# Nanobody substitutions against a Stage 0 sporulation protein A homolog

The target was a Stage 0 sporulation protein A homolog from Eubacteriales.

Target sequence: MKIAICDDDKNELFRILSVLADYQTQRNIEFSYKPFDNSTELASNLLQEHYDIYLLDVVMPGLNGIELAKEIRSSDKAADIIFLTSSPEFAVESYTVKASNYLVKPV

Starting nanobody, numbered sequentially rather than by an antibody scheme: QVQLVESGGGLVQAGGSLRLSCAASGRTSSIYIMGWFRQAPGKERESVAAINWDDGSTHYADSVKGRFTISRDNSKNTVYLQMNSLKPEDTAVYYCAALERDPNGFITGPAYWGQGTQVTVSS

This is the structural model for those sequences.
């Protein structure tokens, strides 16, 4: 199972990766994670790789999380998209990209 | 495959300073990021500071910015946390952690954790 994680806040990215690694260790589950601190970098990577789960921050410079999710959906209707954000006001927009969940930080 | 050993904890008065060290040994060539977490009694473990092994960029929790500095020794696979202007709320067990990345940029293994070192700040 491949997970892409995108958050331009590098401290938050480290925190999320550490939580996932701790969870994987506790559950003995095979996941692989690829971190992106730049949303356009993930968007470019979609030309080469596909992921089963996307963990996306919404508010990012350049391509925001909703826009990034639209790029993902253009080539993958089935992937799980989960938003992690400081702001609840984008929850309605998450339905336009058929997000699996919308989580408000801190989680 | 990677072992982390913390040192430098102890008791210090408020306003004082401590320097924590975390030495990595074993198969360390794939380390992507190292950093510090802390856990106070009755609280969840929280991220404190991190350093990216590739470019040396550093990141801090808001609660420690301006007071704590993370650094590394290029020759020793060792990370330091300089903690200045310590407050009683900094009292916690401090853990060193490391994440490895494969050549394709994937994190595929568990996080590595040190045993923890106690930092106690008295008022």
């Amino acid at each position: 199972m491949k997970i892409a994680i995108c958050d331009d806040d590098k401290n938050e990215l480290f925190r999320i990766l550490s939580v996932l690694a701790d969870y994987q260790t506790q559950r003995n589950i095979e996941f692989s994670y690829k971190p992106f601190d730049n949303s356009t970098e993930l968007a470019s990577n979609l030309l080469q790789e596909h992921y089963d789960i996307y963990l996306l921050d919404v508010v990012m410079p350049g391509l925001n999380g909703i826009e990034l999710a639209k790029e993902i959906r253009s080539s993958d209707k089935a992937a799980d998209i989960i938003f992690l954000t400081s702001s609840p006001e984008f929850a309605v927009e998450s339905y336009t990209v058929k997000a699996s969940n919308y989580l408000v930080k801190p989680v | 495959q990677v072992q982390l050993v913390e040192s430098g904890g102890g008791l210090v008065q408020a306003g004082g300073s401590l320097r924590l060290s975390c030495a990595a040994s074993g198969r360390t060539s794939s380390i992507y990021i190292m950093g510090w977490f802390r856990q106070a009694p009755g609280k969840e473990r929280e991220s404190v500071a991190a350093i990216n092994w590739d470019d040396g960029s550093t990141h801090y929790a808001d609660s420690v910015k301006g007071r704590f500095t993370i650094s590394r020794d290029n020759s020793k696979n060792t990370v330091y946390l300089q903690m200045n202007s310590l407050k009683p709320e900094d009292t916690a067990v401090y853990y060193c952690a490391a994440l490895e990345r494969d050549p394709n940029g994937f994190i595929t293994g568990p996080a590595y954790w040190g045993q923890g070192t106690q930092v106690t700040v008295s008022s």

All structures and binding effects described here were computed, and none was measured.

## Round 1: I107->W

I107->W, in the binder's CDR3, was predicted to impair binding severely and was dropped. The isoleucine had rested against target L17, Y33 and P35, with a hydrogen bond joining its backbone to that of Y33. With tryptophan, the complex could not be modelled reliably. The large indole ring may have been too bulky to fit beside that backbone pairing.

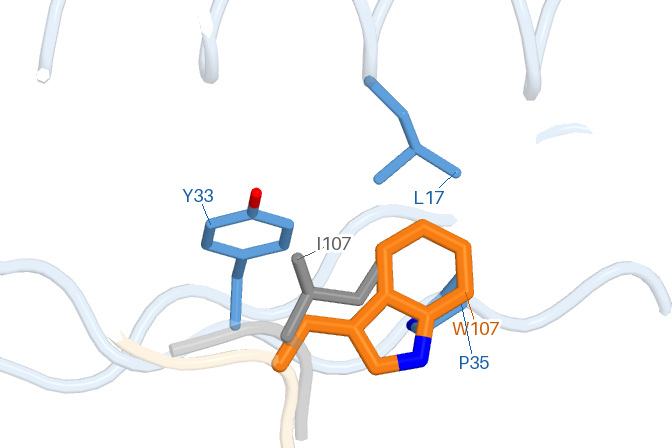
I107->W near target L17, Y33 and P35, with the old side chain in gray, the new one in orange and target residues in blue. In every panel, a dashed line is a polar contact in that particular model; only those that persist from model to model count as bonds in the text.

## Round 2: F106->T

F106->T, also in CDR3, scored below the starting design and was discarded. The phenylalanine had covered target K2, S32, K34, E49 and Y51, whereas the threonine variant had no dependable placement on the target. A short, branched side chain probably could not reach across this patch.

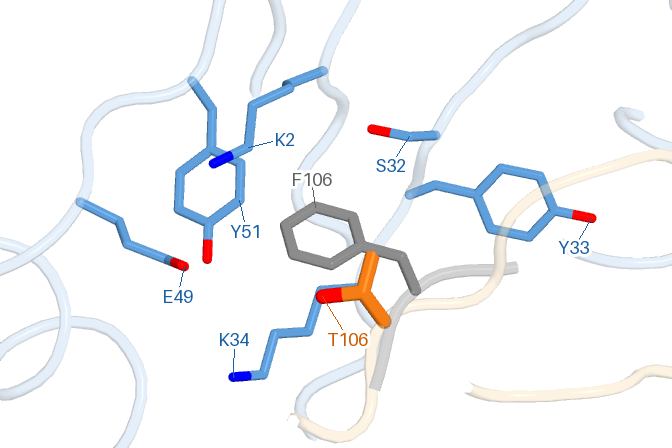
F106->T beside target K2, S32, Y33, K34, E49 and Y51.

## Round 3: S57->D/F106->W

With S57->D/F106->W, the modelled interface improved, and this variant became the working design. In CDR2, S57 had only grazed target K10, while D57 lay against the lysine and formed a salt bridge. W106 kept the phenylalanine's contacts and extended to target Y33, and binder A97 picked up target F14. Charge pairing and a broader ring were both plausible contributors, but the round did not separate them.

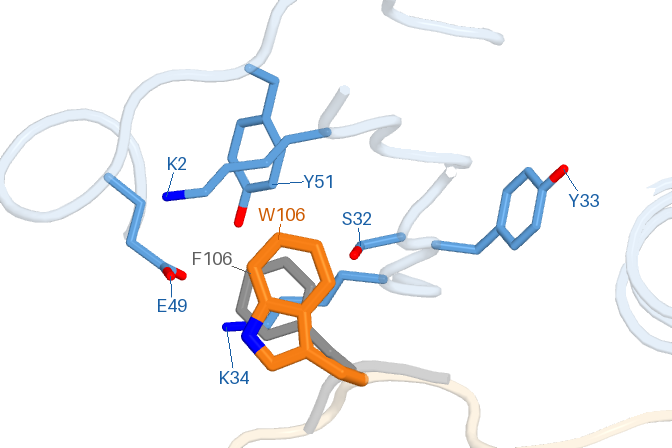
F106->W among target K2, S32, Y33, K34, E49 and Y51.

## Round 4: P110->I/A111->L

P110->I/A111->L was expected to hurt binding badly and was not kept. Both CDR3 residues had faced a target helix: P110 touched T25, while A111 sat against S18 and hydrogen-bonded to D22 through its backbone. The variant gave no trustworthy binding geometry. Losing proline's rigidity or crowding the helix with larger side chains could have been responsible.

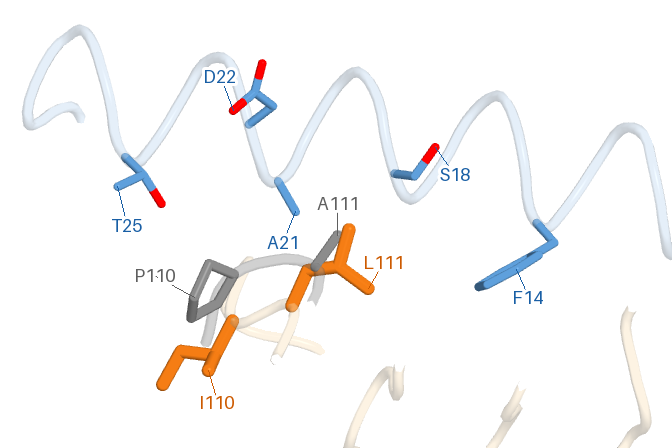
P110->I/A111->L near target F14, S18, A21, D22 and T25.

## Round 5: D57->K/L99->I

D57->K/L99->I was predicted to diminish binding, so the working design stood. Lysine at 57 gave up the salt bridge to target K10 and found no lasting partner, as might be expected between like charges. In CDR3, I99 retained target F14 and L17 but lost S18.

Binder F37 gained target S18, and binder R45 formed a salt bridge with target D22. However, P110 and A111 lost their contacts with target T25, S18 and D22. The decline could not be assigned to either substitution alone.

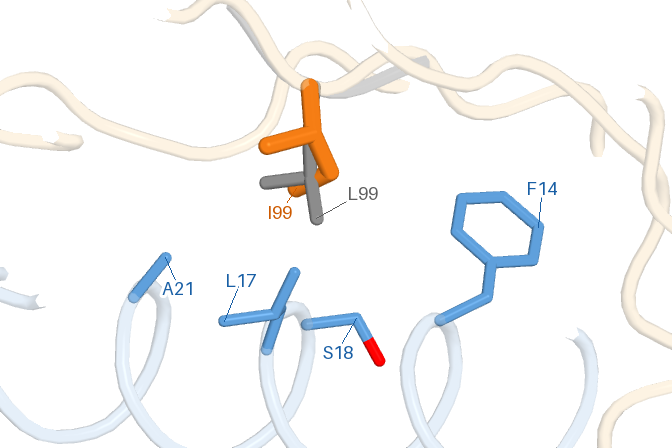
L99->I beside target F14, L17, S18 and A21.

## Round 6: N52->D

N52->D, in CDR2, was predicted to boost binding and was carried forward. The asparagine had already lain against target K10, and the similarly shaped aspartate added a salt bridge. Binder I33 also came into contact with K10.

The gain came even though D52 sat near the negatively charged target D37 and binder D57 lost its own bridge to K10. Position 52 may therefore have been the better place from which to pair with that lysine.

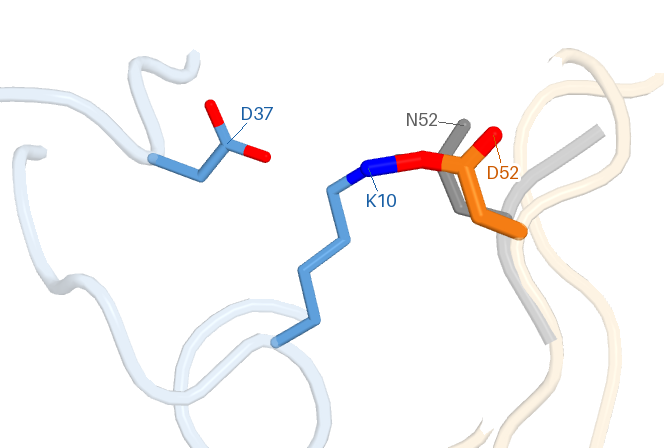
N52->D with target K10 and D37.

## Round 7: G109->Q

The modelled interface deteriorated with G109->Q, and glycine was retained. This CDR3 glycine had only brushed target A21 and T25, and glutamine made no consistent contact. Binder A50 gained target N11, while binder I107 lost its packing against target Y33. That loss suggested an indirect disturbance of the loop in this version of the design.

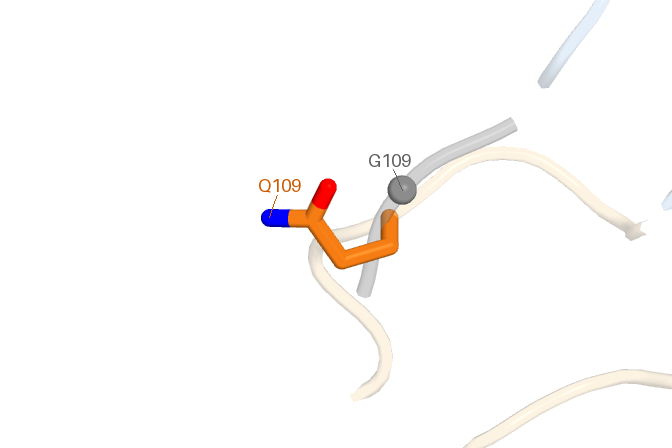
The G109->Q substitution, with no target residue close enough to be drawn.

## Round 8: W106->E

W106->E scored about level with the working design and was not adopted. Glutamate gave up much of the tryptophan's coverage but kept target S32 and K34, hydrogen-bonded to S32 and formed a salt bridge with target K2. It also brought a negative charge close to target E49.

Binder T108 gained contact with target S32 and a backbone hydrogen bond to target Q24, while binder A97 and I107 lost their packing on target F14 and Y33, respectively. The new polar interactions apparently offset the lost packing, so an aromatic ring was not essential here.

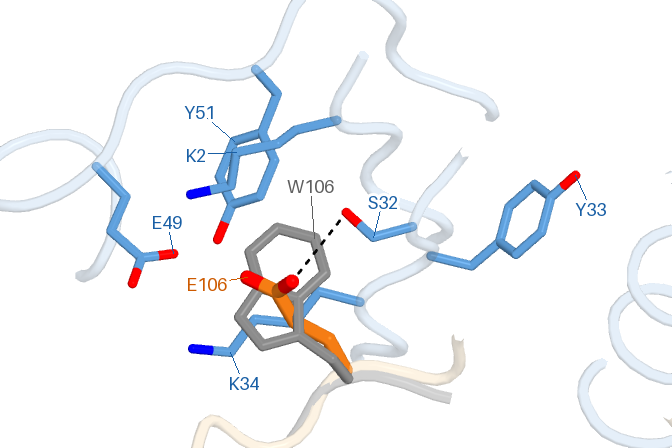
W106->E among target K2, S32, Y33, K34, E49 and Y51.

## Round 9: G35->E

G35->E, in CDR1, was expected to help binding and entered the working design. Glycine had scarcely reached target F14, whereas glutamate lay against target S18 and hydrogen-bonded to it.

The nanobody also shifted on the target. Binder Y32 met target L17, framework F37 moved from target F14 and R15 to D22, and framework R45 formed a salt bridge with D22. Binder I33 left target K10. The benefit may have come from this repositioning as much as from the new hydrogen bond.

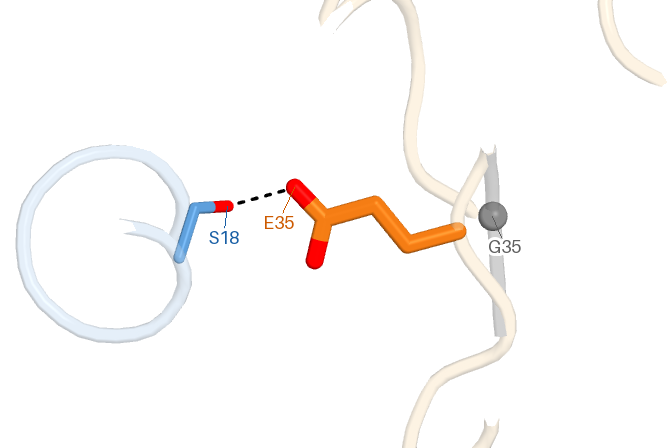
G35->E with target S18, showing the old binder laid onto the new pose.

## Round 10: D57->S

Reverting with D57->S left predicted binding essentially unchanged, and aspartate stayed. By this stage D57 again bridged to target K10 and also touched F14. Serine replaced these contacts with a hydrogen bond to K10. With binder D52 available to pair with the lysine, a neutral polar group at 57 seemed sufficient.

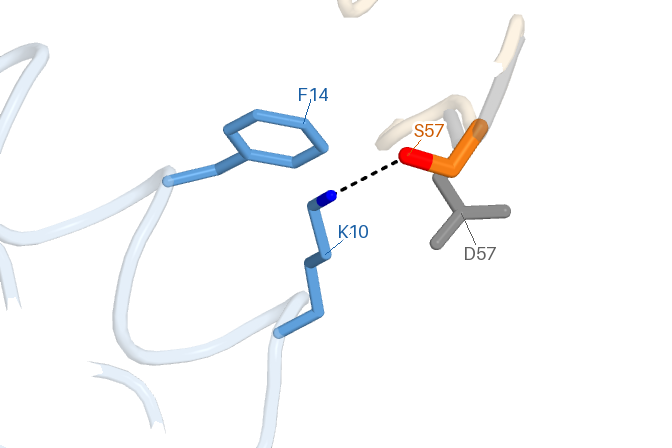
D57->S beside target K10 and F14.

## Round 11: G105->L

G105->L was predicted to impair binding and was set aside. The CDR3 glycine had skirted target Y33, K34 and P35, and leucine made only marginal contact with Y33 and K34. Binder L99 and T108 gained packing on target A21 and S32, respectively, but W106 lost a hydrogen bond to target E49. Glycine's backbone freedom may have helped to position the neighboring tryptophan.

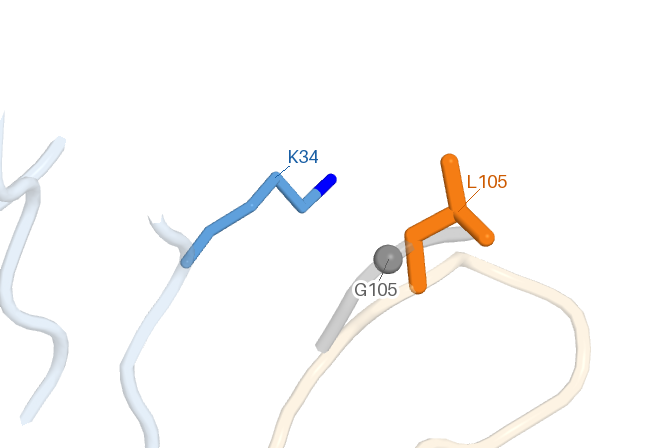
G105->L near target K34.

## Round 12: G109->Q

G109->Q, now tried in the design carrying E35, scored above the working design and was kept. Both glycine and glutamine merely grazed target Q24, so the contacts did not explain the gain. The same substitution had scored lower in round 7, before the nanobody shifted, suggesting that its effect depended on the surrounding design.

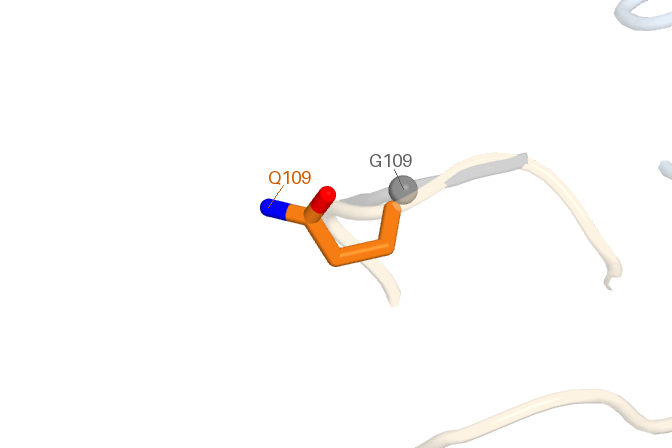
G109->Q in this round, with no target residue near enough to be shown.

## Round 13: N104->D

N104->D made little difference to the modelled interface and was not carried forward. Both residues hydrogen-bonded to target K34 through backbone, and aspartate gained no salt bridge with the lysine. This CDR3 contact appeared indifferent to the added charge.

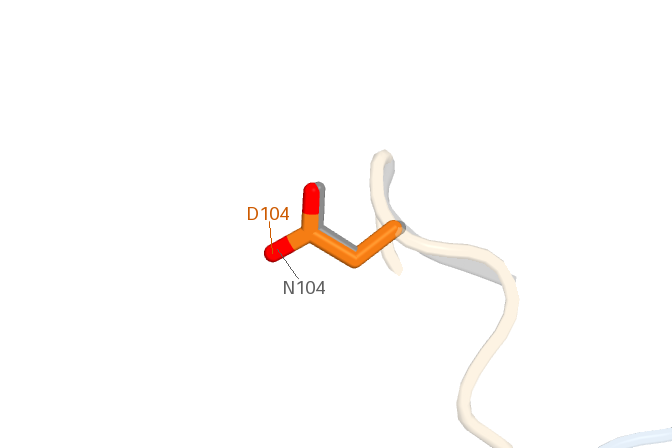
The N104->D substitution, with no target residue within drawing range.

## Round 14: H59->V

H59->V, in CDR2, scored on a par with the working design, which kept histidine. Valine preserved the contacts with target N11 and F14 and added K10, against which binder D57 now also packed. The position seemed to supply general surface contact that did not depend on histidine's ring or polarity.

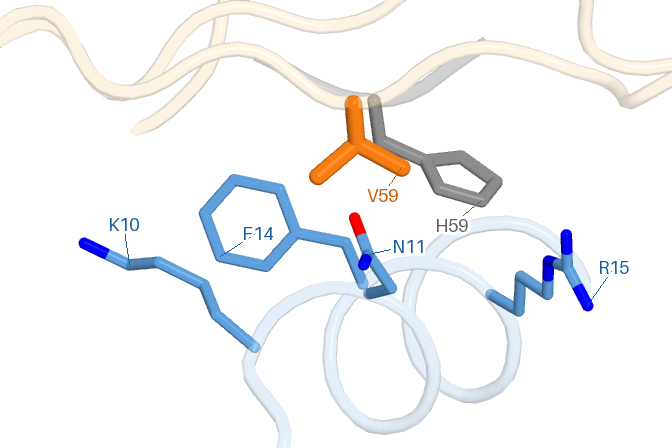
H59->V among target K10, N11, F14 and R15.

## Round 15: W106->M/T108->Q

W106->M/T108->Q was expected neither to help nor to hurt appreciably, and the pair was not adopted. Methionine retained target S32, Y33, K34 and Y51 but lost K2 and E49, including the hydrogen bond. Q108, like threonine, stayed at the fringe of target F31 and S32.

Binder A50, L99 and P110 gained contacts with target F14, A21 and Q24, respectively. These gains may have compensated for the smaller footprint at 106, although neither substitution was tested alone.

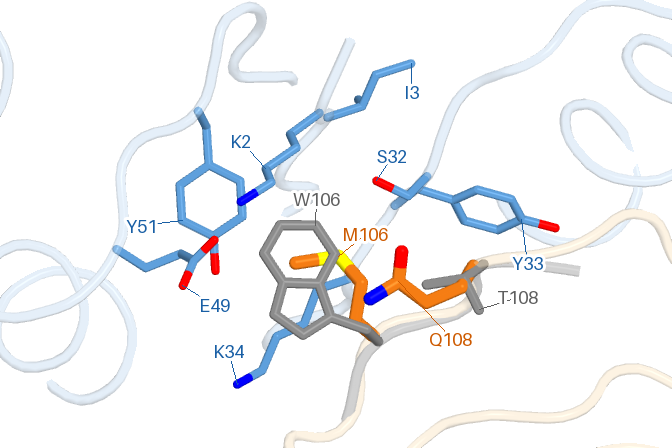
W106->M/T108->Q near target K2, I3, S32, Y33, K34, E49 and Y51.

## Round 16: I107->L

I107->L was predicted to diminish binding and was rejected. Leucine preserved the backbone hydrogen bond with target Y33 and the packing against Y33 and P35, while binder L99 gained target A21. No lost contact accounted for the decline. Isoleucine's branching close to the backbone may have suited the strand-like pairing better.

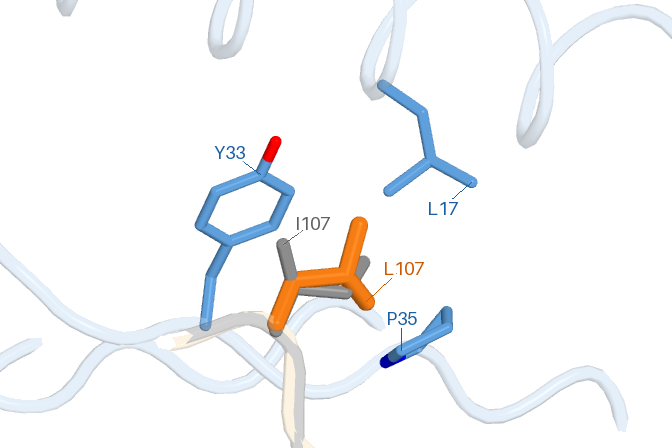
I107->L beside target L17, Y33 and P35.

## Round 17: I107->V

With I107->V, the modelled interface deteriorated, and isoleucine remained. Valine kept the backbone hydrogen bond and packing with target Y33 but no longer reached P35, though binder A50 gained target F14. Valine branches like isoleucine but is one carbon shorter. Together with the leucine and tryptophan results, this suggested that the site selected for both size and shape.

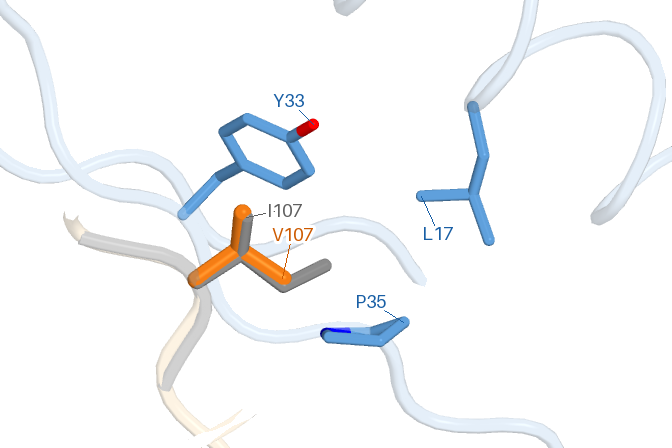
I107->V beside target L17, Y33 and P35.

## Round 18: L99->H

L99->H scored far below the working design and was discarded. Leucine had only lightly touched target A21 and Y33. Histidine did the same and also grazed L17, while binder D57 gained packing on target K10. These small differences did not explain so large a decline. A rigid, polar ring may have been poorly suited to the largely hydrophobic surroundings, or may have disturbed CDR3.

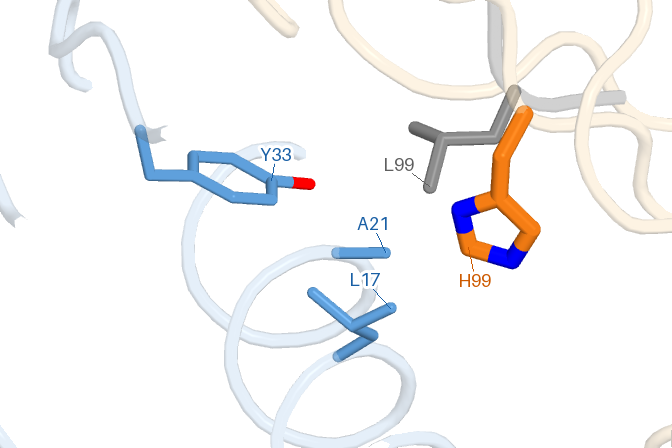
L99->H near target L17, A21 and Y33.

## The final design

The best design was the one from round 12, which carried G35->E/N52->D/S57->D/F106->W/G109->Q. It scored far above the starting nanobody, and its interface was predicted with confidence.

Final sequence: QVQLVESGGGLVQAGGSLRLSCAASGRTSSIYIMEWFRQAPGKERESVAAIDWDDGDTHYADSVKGRFTISRDNSKNTVYLQMNSLKPEDTAVYYCAALERDPNGWITQPAYWGQGTQVTVSS

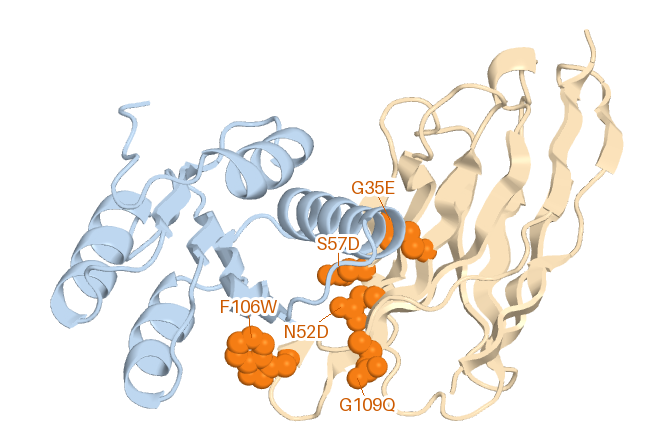
The whole final complex, with the target in pale blue, the binder in pale orange and side chains that differ from the start as orange spheres.

## What the predictions favored

Along the target strand from S32 to P35, the predictions favored a closely fitted CDR3. Binder I107 paired with the backbone of target Y33 and packed against Y33 and P35, and every replacement tried scored lower. Binder position 106 was more tolerant. Tryptophan covered the patch around target K2, K34, E49 and Y51, but glutamate scored similarly, as did methionine alongside T108->Q.

Around target K10, the predictions favored negative charge in CDR2. Binder D52, D55 and D57 all formed salt bridges with it in the final model. The evidence was clearest for D52, since serine served about as well at 57 and position 55 was never varied.

On the target helix, the favored arrangement had binder E35 hydrogen-bonding to S18, with framework F37 and R45 meeting D22 and W113 hydrogen-bonding to T25. Binder Y32 packed against target L17 and P35, while I33 and H59 helped to cover target F14. Q109 was favored only in the later design, for no evident structural reason.

The predictions argued against replacing binder I107, and against histidine at 99, leucine at 105 and threonine at 106. They also disfavored P110->I/A111->L and D57->K/L99->I, each tested only as a pair. Even lightly contacting residues such as L99 and G105 were best left unchanged.